# Designing a nanobody against a Prevotella Mrr domain protein

The target is a restriction endonuclease type IV Mrr domain-containing protein from Prevotella.

Target sequence: MQIIFNSGWFEYEVAQMVSKWKYAKEIWLNTIYPYNNKYPKNEIDIIVNTGYKLIMIECKTQIYDNTDIDKFNTAVKNYGGLGSKALFITDAKMKPEAIEKCSDNHILSFSMKDFENRQSAQESLFQLLDKELFYINTK

Starting nanobody, numbered sequentially along the chain: QVQLQESGGGLVQAGGSLRLSCAVSGILVSDANMYWYRQAPGKQRELVAIIQTNGVPSYADSAKGRFTISRDNTKNTVYLQMDNLKPEDTAVYYCNAHWLNRRYWGQGTQVTVSS

Folding the sequences together gives this model.
Amino acid sequence: MQIIFNSGWFEYEVAQMVSKWKYAKEIWLNTIYPYNNKYPKNEIDIIVNTGYKLIMIECKTQIYDNTDIDKFNTAVKNYGGLGSKALFITDAKMKPEAIEKCSDNHILSFSMKDFENRQSAQESLFQLLDKELFYINTK
Amino acid sequence: QVQLQESGGGLVQAGGSLRLSCAVSGILVSDANMYWYRQAPGKQRELVAIIQTNGVPSYADSAKGRFTISRDNTKNTVYLQMDNLKPEDTAVYYCNAHWLNRRYWGQGTQVTVSS
Repeated sequence: MQIIFNSGWFEYEVAQMVSKWKYAKEIWLNTIYPYNNKYPKNEIDIIVNTGYKLIMIECKTQIYDNTDIDKFNTAVKNYGGLGSKALFITDAKMKPEAIEKCSDNHILSFSMKDFENRQSAQESLFQLLDKELFYINTK
Repeated sequence: QVQLQESGGGLVQAGGSLRLSCAVSGILVSDANMYWYRQAPGKQRELVAIIQTNGVPSYADSAKGRFTISRDNTKNTVYLQMDNLKPEDTAVYYCNAHWLNRRYWGQGTQVTVSS
């Protein structure tokens, strides 16, 4: 039961949720292409093209320590450009040290477990994404 | 021109309560991740609590169940309510804002808990 619940269901749920965001023009799921030996597997779970910036999203159902954030940060630096943003989304409560580490690495952090239901989580996520699109363009 | 001013510290007996305030100017507290840190003499500064831009709080293990971070957007102020204080809570408490990839610090307020 526990180990057969991989991040694929959560990744799909997040992709469906973000597809409803008005600035999500294209969405790519990394797990679709794991075995193409001509092109190495993309290490980013979800990439959202807004037409202006790419938003790279890592999805985790559980967080045991900060190494998940370190791995994501490495992947973002390998695939991201000047116009990209990083978002770490989890279905677990985040410890403050993890939130601090995300912030210090310029990674947005978001926990579905901070909200009563998926609709309120979605509303908060879209507000976060809207705000990030505006502030990046002004600085 | 971002400025943070802590207040509300002082001397309190163990088991008592204090409420710290962080008055902020130059940014809206709702636009930043707001932090409380503390530093005891001879020790490294440690994270106590965060309130994120969406209003969601998070607490270090040492603060859970005893401390509450909150904010008042109309007063542009962040609070740390500290209950059931213990001598090991004695420290200088610092307010911090993380806004647009920069951190801004207040000068701190002393909290002293007597046994």

All structures and outcomes here are computed from models of the binding interface, not measured.

## CDR2 and the target surface around Ile99 and Asp114

Problem: In round 1, what does Ile50→Asp in the binder's CDR2 do?

Solution: Predicted binding is greatly reduced, so the starting design remains the reference. Ile50 rests against the target's Pro96 and Ile99, whereas the mutant cannot be placed reliably. Burying a charge against these nonpolar residues is probably costly.

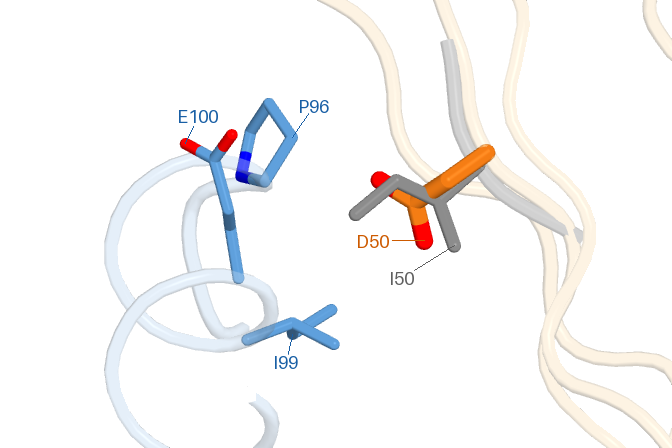
Ile50→Asp overlaid on the earlier pose near target Pro96, Ile99 and Glu100, with the old side chain gray, the new one orange and target residues blue. The close-ups each come from a single predicted structure, whose polar contacts are dashed; some don't hold up in repeat predictions, and the text doesn't count them.

Problem: How does Ile50→His fare at the same position?

Solution: Predicted affinity is much lower, and the mutation is dropped. The binding pose is again uncertain. A flat, polar ring seems a poor substitute for isoleucine's branched hydrocarbon against the target's Pro96 and Ile99.

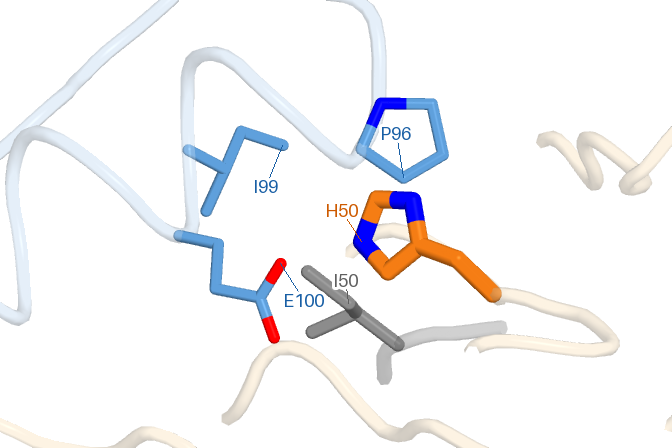
Ile50→His beside target Pro96, Ile99 and Glu100.

Problem: What follows from Val56→Tyr, further along CDR2?

Solution: Predicted binding is sharply reduced, and the reference keeps valine. Val56 lies against the target's Asp114, but the tyrosine variant yields no trustworthy pose. Its ring may be too large for the space.

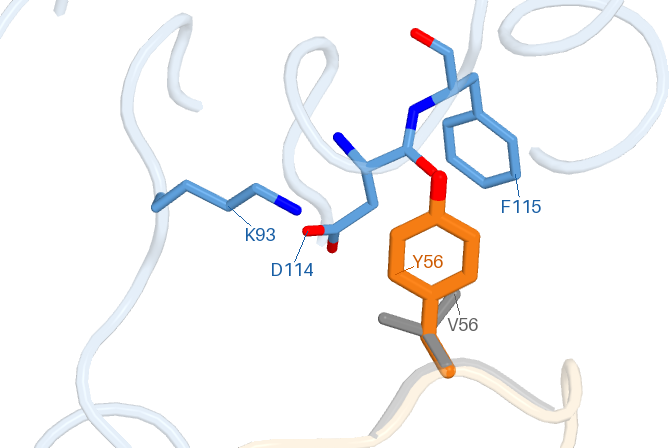
Val56→Tyr overlaid on the earlier pose near target Lys93, Asp114 and Phe115.

Problem: What about Val56→Gly?

Solution: This too gives much lower predicted affinity and is discarded. Glycine's backbone hydrogen-bonds to the target's Asp114, but valine's side-chain contact is gone and the loop may be more flexible. Together, the two substitutions suggest that this position needs a side chain of modest size.

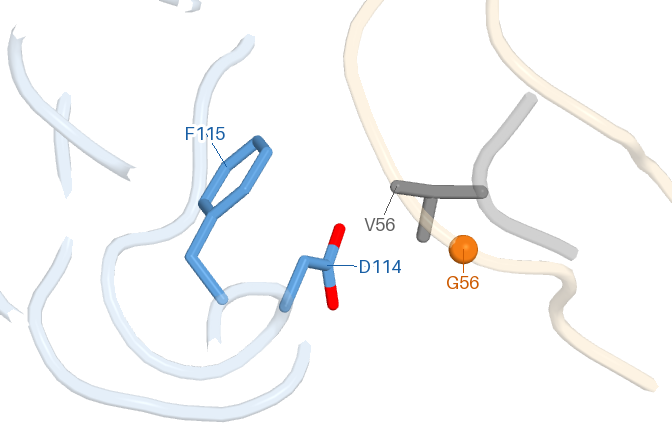
Val56→Gly beside target Asp114 and Phe115.

Problem: Round 5 combines Gln52→Arg and Tyr59→Asp in CDR2. What is the result?

Solution: Predicted binding is reduced, and neither is kept. Arg52 retains glutamine's contact with the target's Ile99, adding hydrogen bonds to Ser109 and a salt bridge to Asp114. Position 59 only grazes target Pro96 either way, while binder Leu47 gains contact with target Glu97. These gains do not explain the decline, and the mutations' effects cannot be separated.

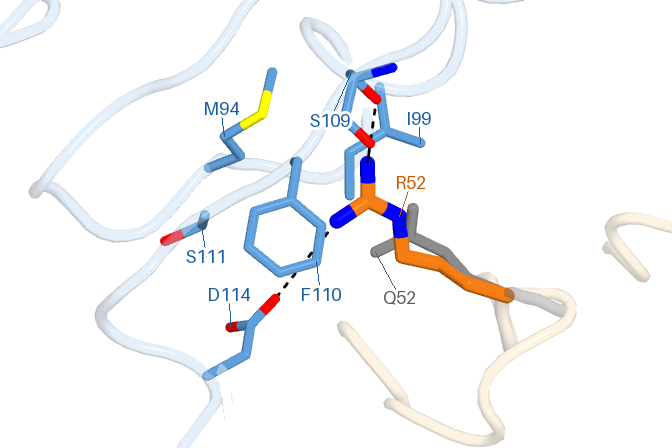
Gln52→Arg near target Ile99, Ser109 and Asp114.

## CDR1, CDR3 and the target helix bearing Lys131 and Tyr135

Problem: What happens with Asp31→Glu in CDR1?

Solution: Predicted binding is essentially unchanged, so Asp31 stays. Both acids form a salt bridge with the target's Lys131, suggesting that either length can serve. Binder Ser30 loses its backbone hydrogen bond to that lysine at little apparent cost.

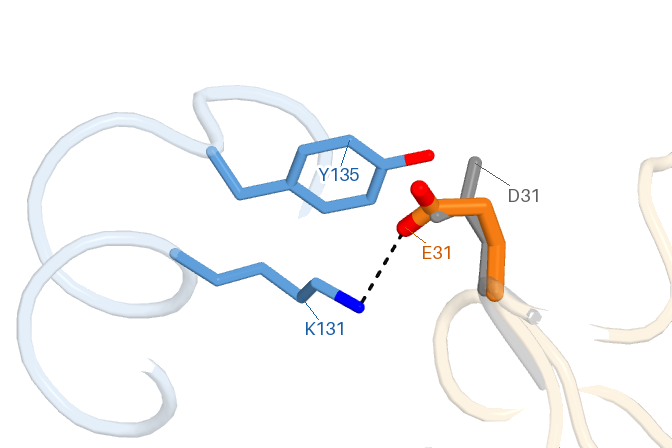
Asp31→Glu with target Lys131 and Tyr135.

Problem: How does Leu100→Gln in the binder's CDR3 compare?

Solution: Predicted affinity is higher, and this variant becomes the reference. Leucine and glutamine both lean on the target's Tyr135, so the contacts offer no clear explanation. Glutamine may preserve that packing while its amide better suits the polar surroundings.

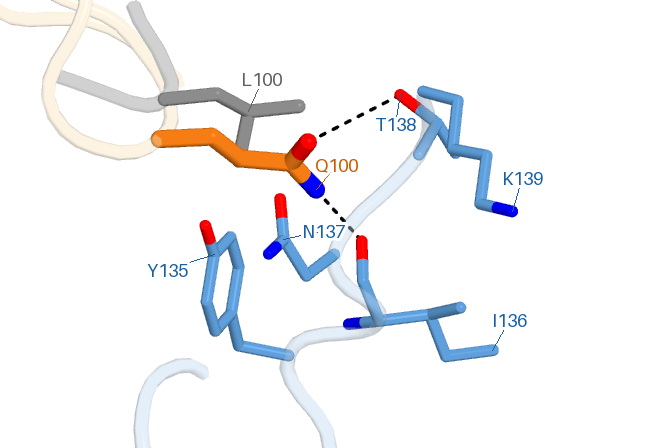
Leu100→Gln near target Tyr135, Asn137, Thr138 and Lys139.

## The target helix from Pro96 to Asp104

Problem: Round 8 pairs Tyr35→Arg in CDR1 with Ser58→Tyr in CDR2. What comes of it?

Solution: Predicted binding is greatly reduced, and both are set aside. Like tyrosine, Arg35 contacts the target's Glu100 and hydrogen-bonds to Ser103, and it adds salt bridges to Glu100 and Asp104. Tyr58 extends serine's contact with target Pro96 to Met94, Ile99 and Asp114, hydrogen-bonding to the last. Binder Gln52 and His98 also gain hydrogen bonds.

The richer contacts do not account for the loss. Burying arginine or accommodating the new ring could be costly, but neither mutation is tested alone.

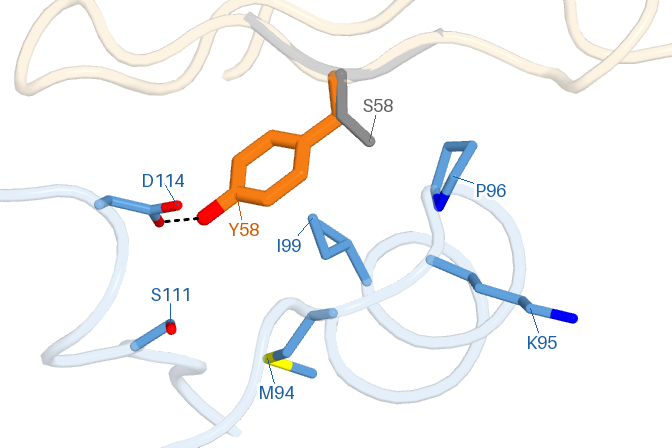
Ser58→Tyr among target Met94, Pro96, Ile99 and Asp114.

## The edge of CDR1

Problem: What is the effect of Ser30→Arg in the binder?

Solution: Predicted affinity stays about level, and the reference stands. Serine's backbone hydrogen bond to the target's Lys131 gives way to a glancing contact, which suggests that this bond contributes little.

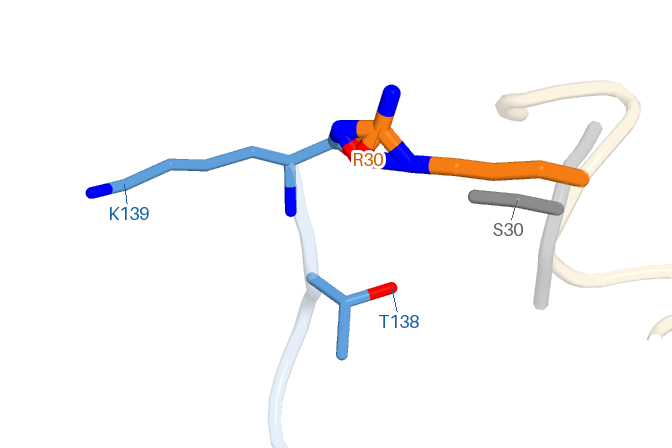
Ser30→Arg with target Thr138 and Lys139.

Problem: And Ser30→Met?

Solution: Again predicted binding is virtually unchanged, and serine is retained. Methionine keeps the hydrogen bond to target Lys131, as a backbone interaction needs no particular side chain. This position appears tolerant.

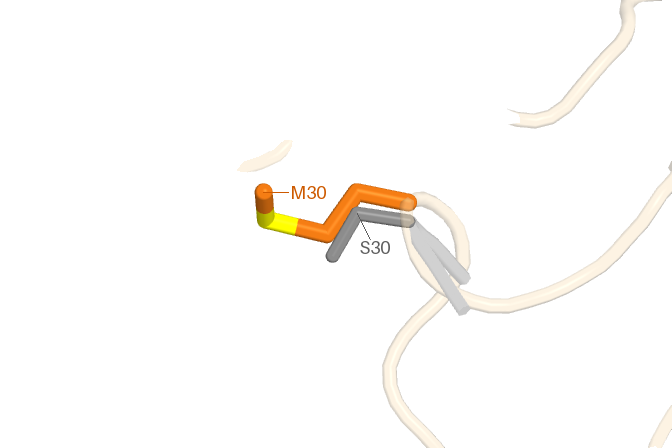
Ser30→Met, with no target residue close enough to be drawn.

## CDR2 around target Pro96 and Ile99

Problem: In round 11, what does Tyr59→Val do on its own?

Solution: It leaves predicted affinity about the same and is not adopted. Either side chain merely brushes the target's Pro96. Elsewhere, binder Leu47 and Ile50 gain contacts with target Glu97 and Glu100, respectively, and binder Asp61 forms a salt bridge to target Lys95. Binder His98 loses a hydrogen bond to the backbone of target Ser103.

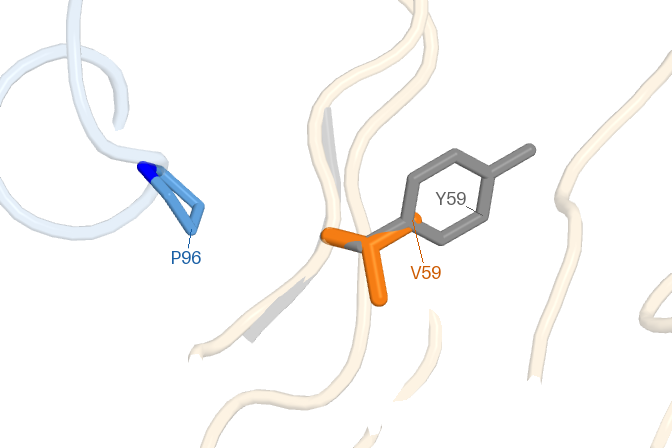
Tyr59→Val near target Pro96.

Problem: How do Ile50→Val and Ser58→Phe behave together?

Solution: Predicted affinity is far lower, and neither carries forward. In the reference, both residues meet the target's Pro96, and Ile50 also reaches Ile99; the mutant's pose is unreliable. Valine may leave a gap, or phenylalanine may crowd the site. Both variants with a ring at 58 fare badly, but each carries another mutation.

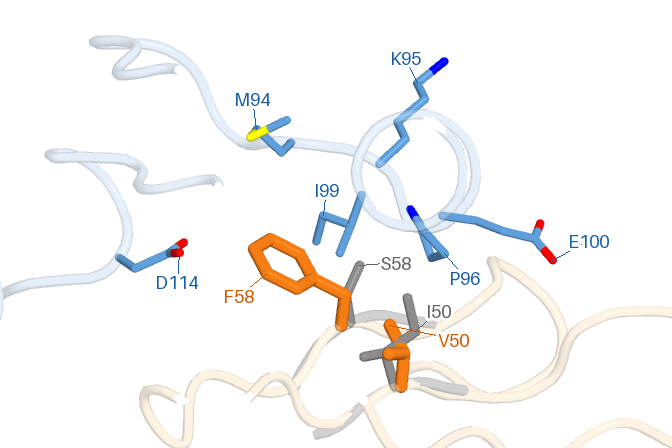
Ser58→Phe and Ile50→Val near target Met94, Pro96, Ile99 and Asp114.

Problem: What about Gln52→Thr with Tyr59→Ile?

Solution: Predicted binding shows no real change, so the reference holds. The shorter Thr52 nearly loses glutamine's contact with the target's Ile99, and position 59 stays marginal to Pro96. Binder Ile50, Asp61 and His98 shift as in round 11, and binder Asn54 gains a hydrogen bond to target Ser124. Gains and losses may cancel, or each may be minor.

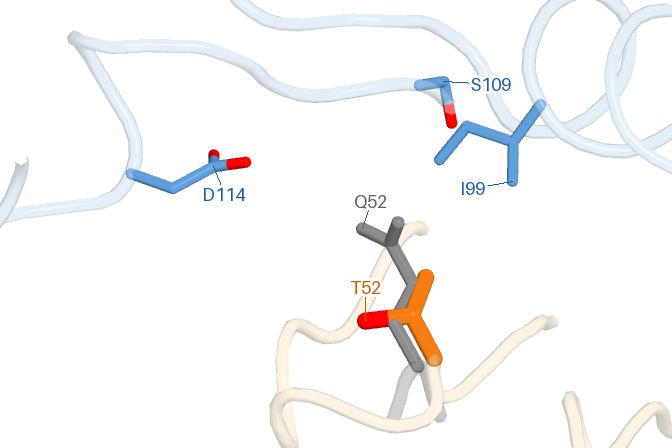
Gln52→Thr near target Ile99, Ser109 and Asp114.

## CDR3 beside target His106

Problem: How does the design respond to Asn101→Trp in CDR3?

Solution: Predicted affinity is effectively the same, and asparagine stays. Asn101 contacts the target's His106 and hydrogen-bonds to it and to Lys85. Tryptophan instead spreads across target Ser103, His106, Ile107 and Leu108, while binder His98 loses its bond to the Ser103 backbone. Broader packing seems to offset the lost hydrogen bonds.

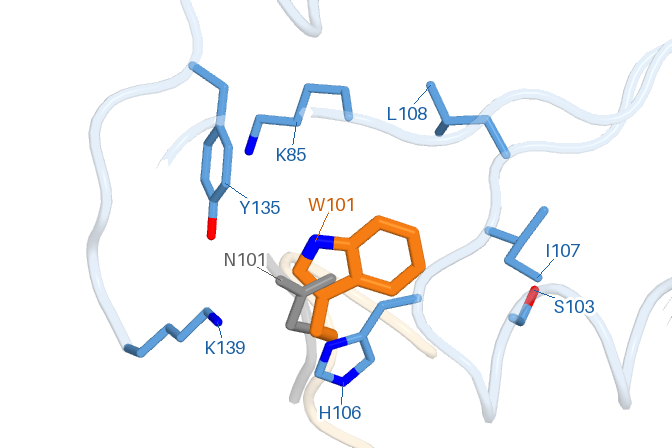
Asn101→Trp near target Lys85, Ser103, His106, Ile107 and Leu108.

## The target surfaces at Ser103 and Phe110

Problem: Round 15 makes Asn33→Leu in CDR1 and Asn54→Leu in CDR2. What results?

Solution: Predicted binding is improved, and the pair enters the reference. Position 33 gives up its hydrogen bond to the target's Ser103 and only skims that residue and Ile99. Asn54 is barely within reach of target Phe110, Phe115 and Ser124, whereas Leu54 settles against Phe110 and Ser124.

Binder Val56 gains contact with target Phe115, and binder Leu47 with target Glu97. Binder His98 switches its hydrogen bond from the backbone of target Ser103 to the side chain. Better nonpolar coverage of the phenylalanines is a plausible cause, though neither leucine can be credited alone.

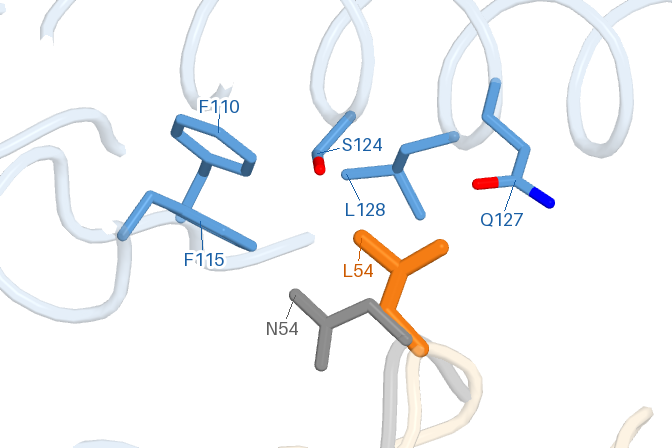
Asn54→Leu near target Phe110, Phe115, Ser124, Gln127 and Leu128.

## What the target asks of a binder

The best design carries Asn33→Leu, Asn54→Leu and Leu100→Gln. Its interface is modelled confidently, and its predicted affinity is much higher than that of the starting nanobody.

Final sequence: QVQLQESGGGLVQAGGSLRLSCAVSGILVSDALMYWYRQAPGKQRELVAIIQTLGVPSYADSAKGRFTISRDNTKNTVYLQMDNLKPEDTAVYYCNAHWQNRRYWGQGTQVTVSS

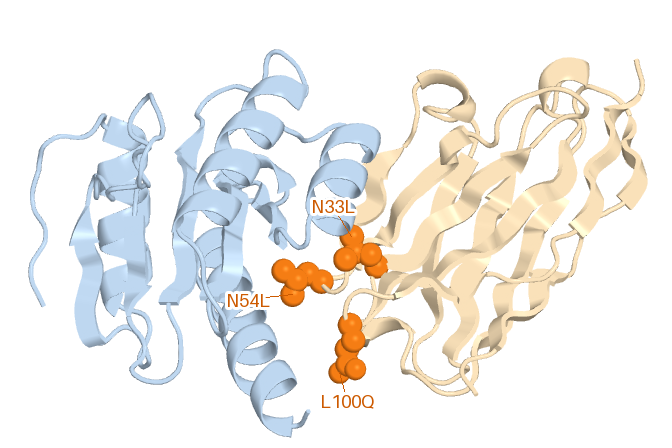
The final complex, with the target pale blue, the binder pale orange and the side chains that differ from the start as orange spheres.

The predictions favor well-fitted aliphatic side chains in CDR2: Ile50 against the target's Pro96 and Ile99, and Val56 against Asp114 and Phe115. They also favor Leu54 beside target Phe110, at least when paired with Leu33. In CDR3, glutamine is preferred to leucine against target Tyr135.

Around these, binder Tyr35, Tyr37 and Leu47 cover target Glu100, binder Ser58 hydrogen-bonds to the backbone of target Met94, and binder His98 engages target Ser103. Salt bridges join an acid at binder position 31 to target Lys131, and binder Arg103 to target Asp104. Most of these supporting residues are never varied alone. Binder positions 30, 59 and 101 accept quite different side chains with little predicted effect.

The predictions argue against aspartate or histidine at binder position 50, and against glycine or tyrosine at 56. Rings at 58 and arginine at 35 or 52 deserve caution, though that evidence comes only from paired mutations. Extra salt bridges and hydrogen bonds do not by themselves bring higher predicted affinity on this surface.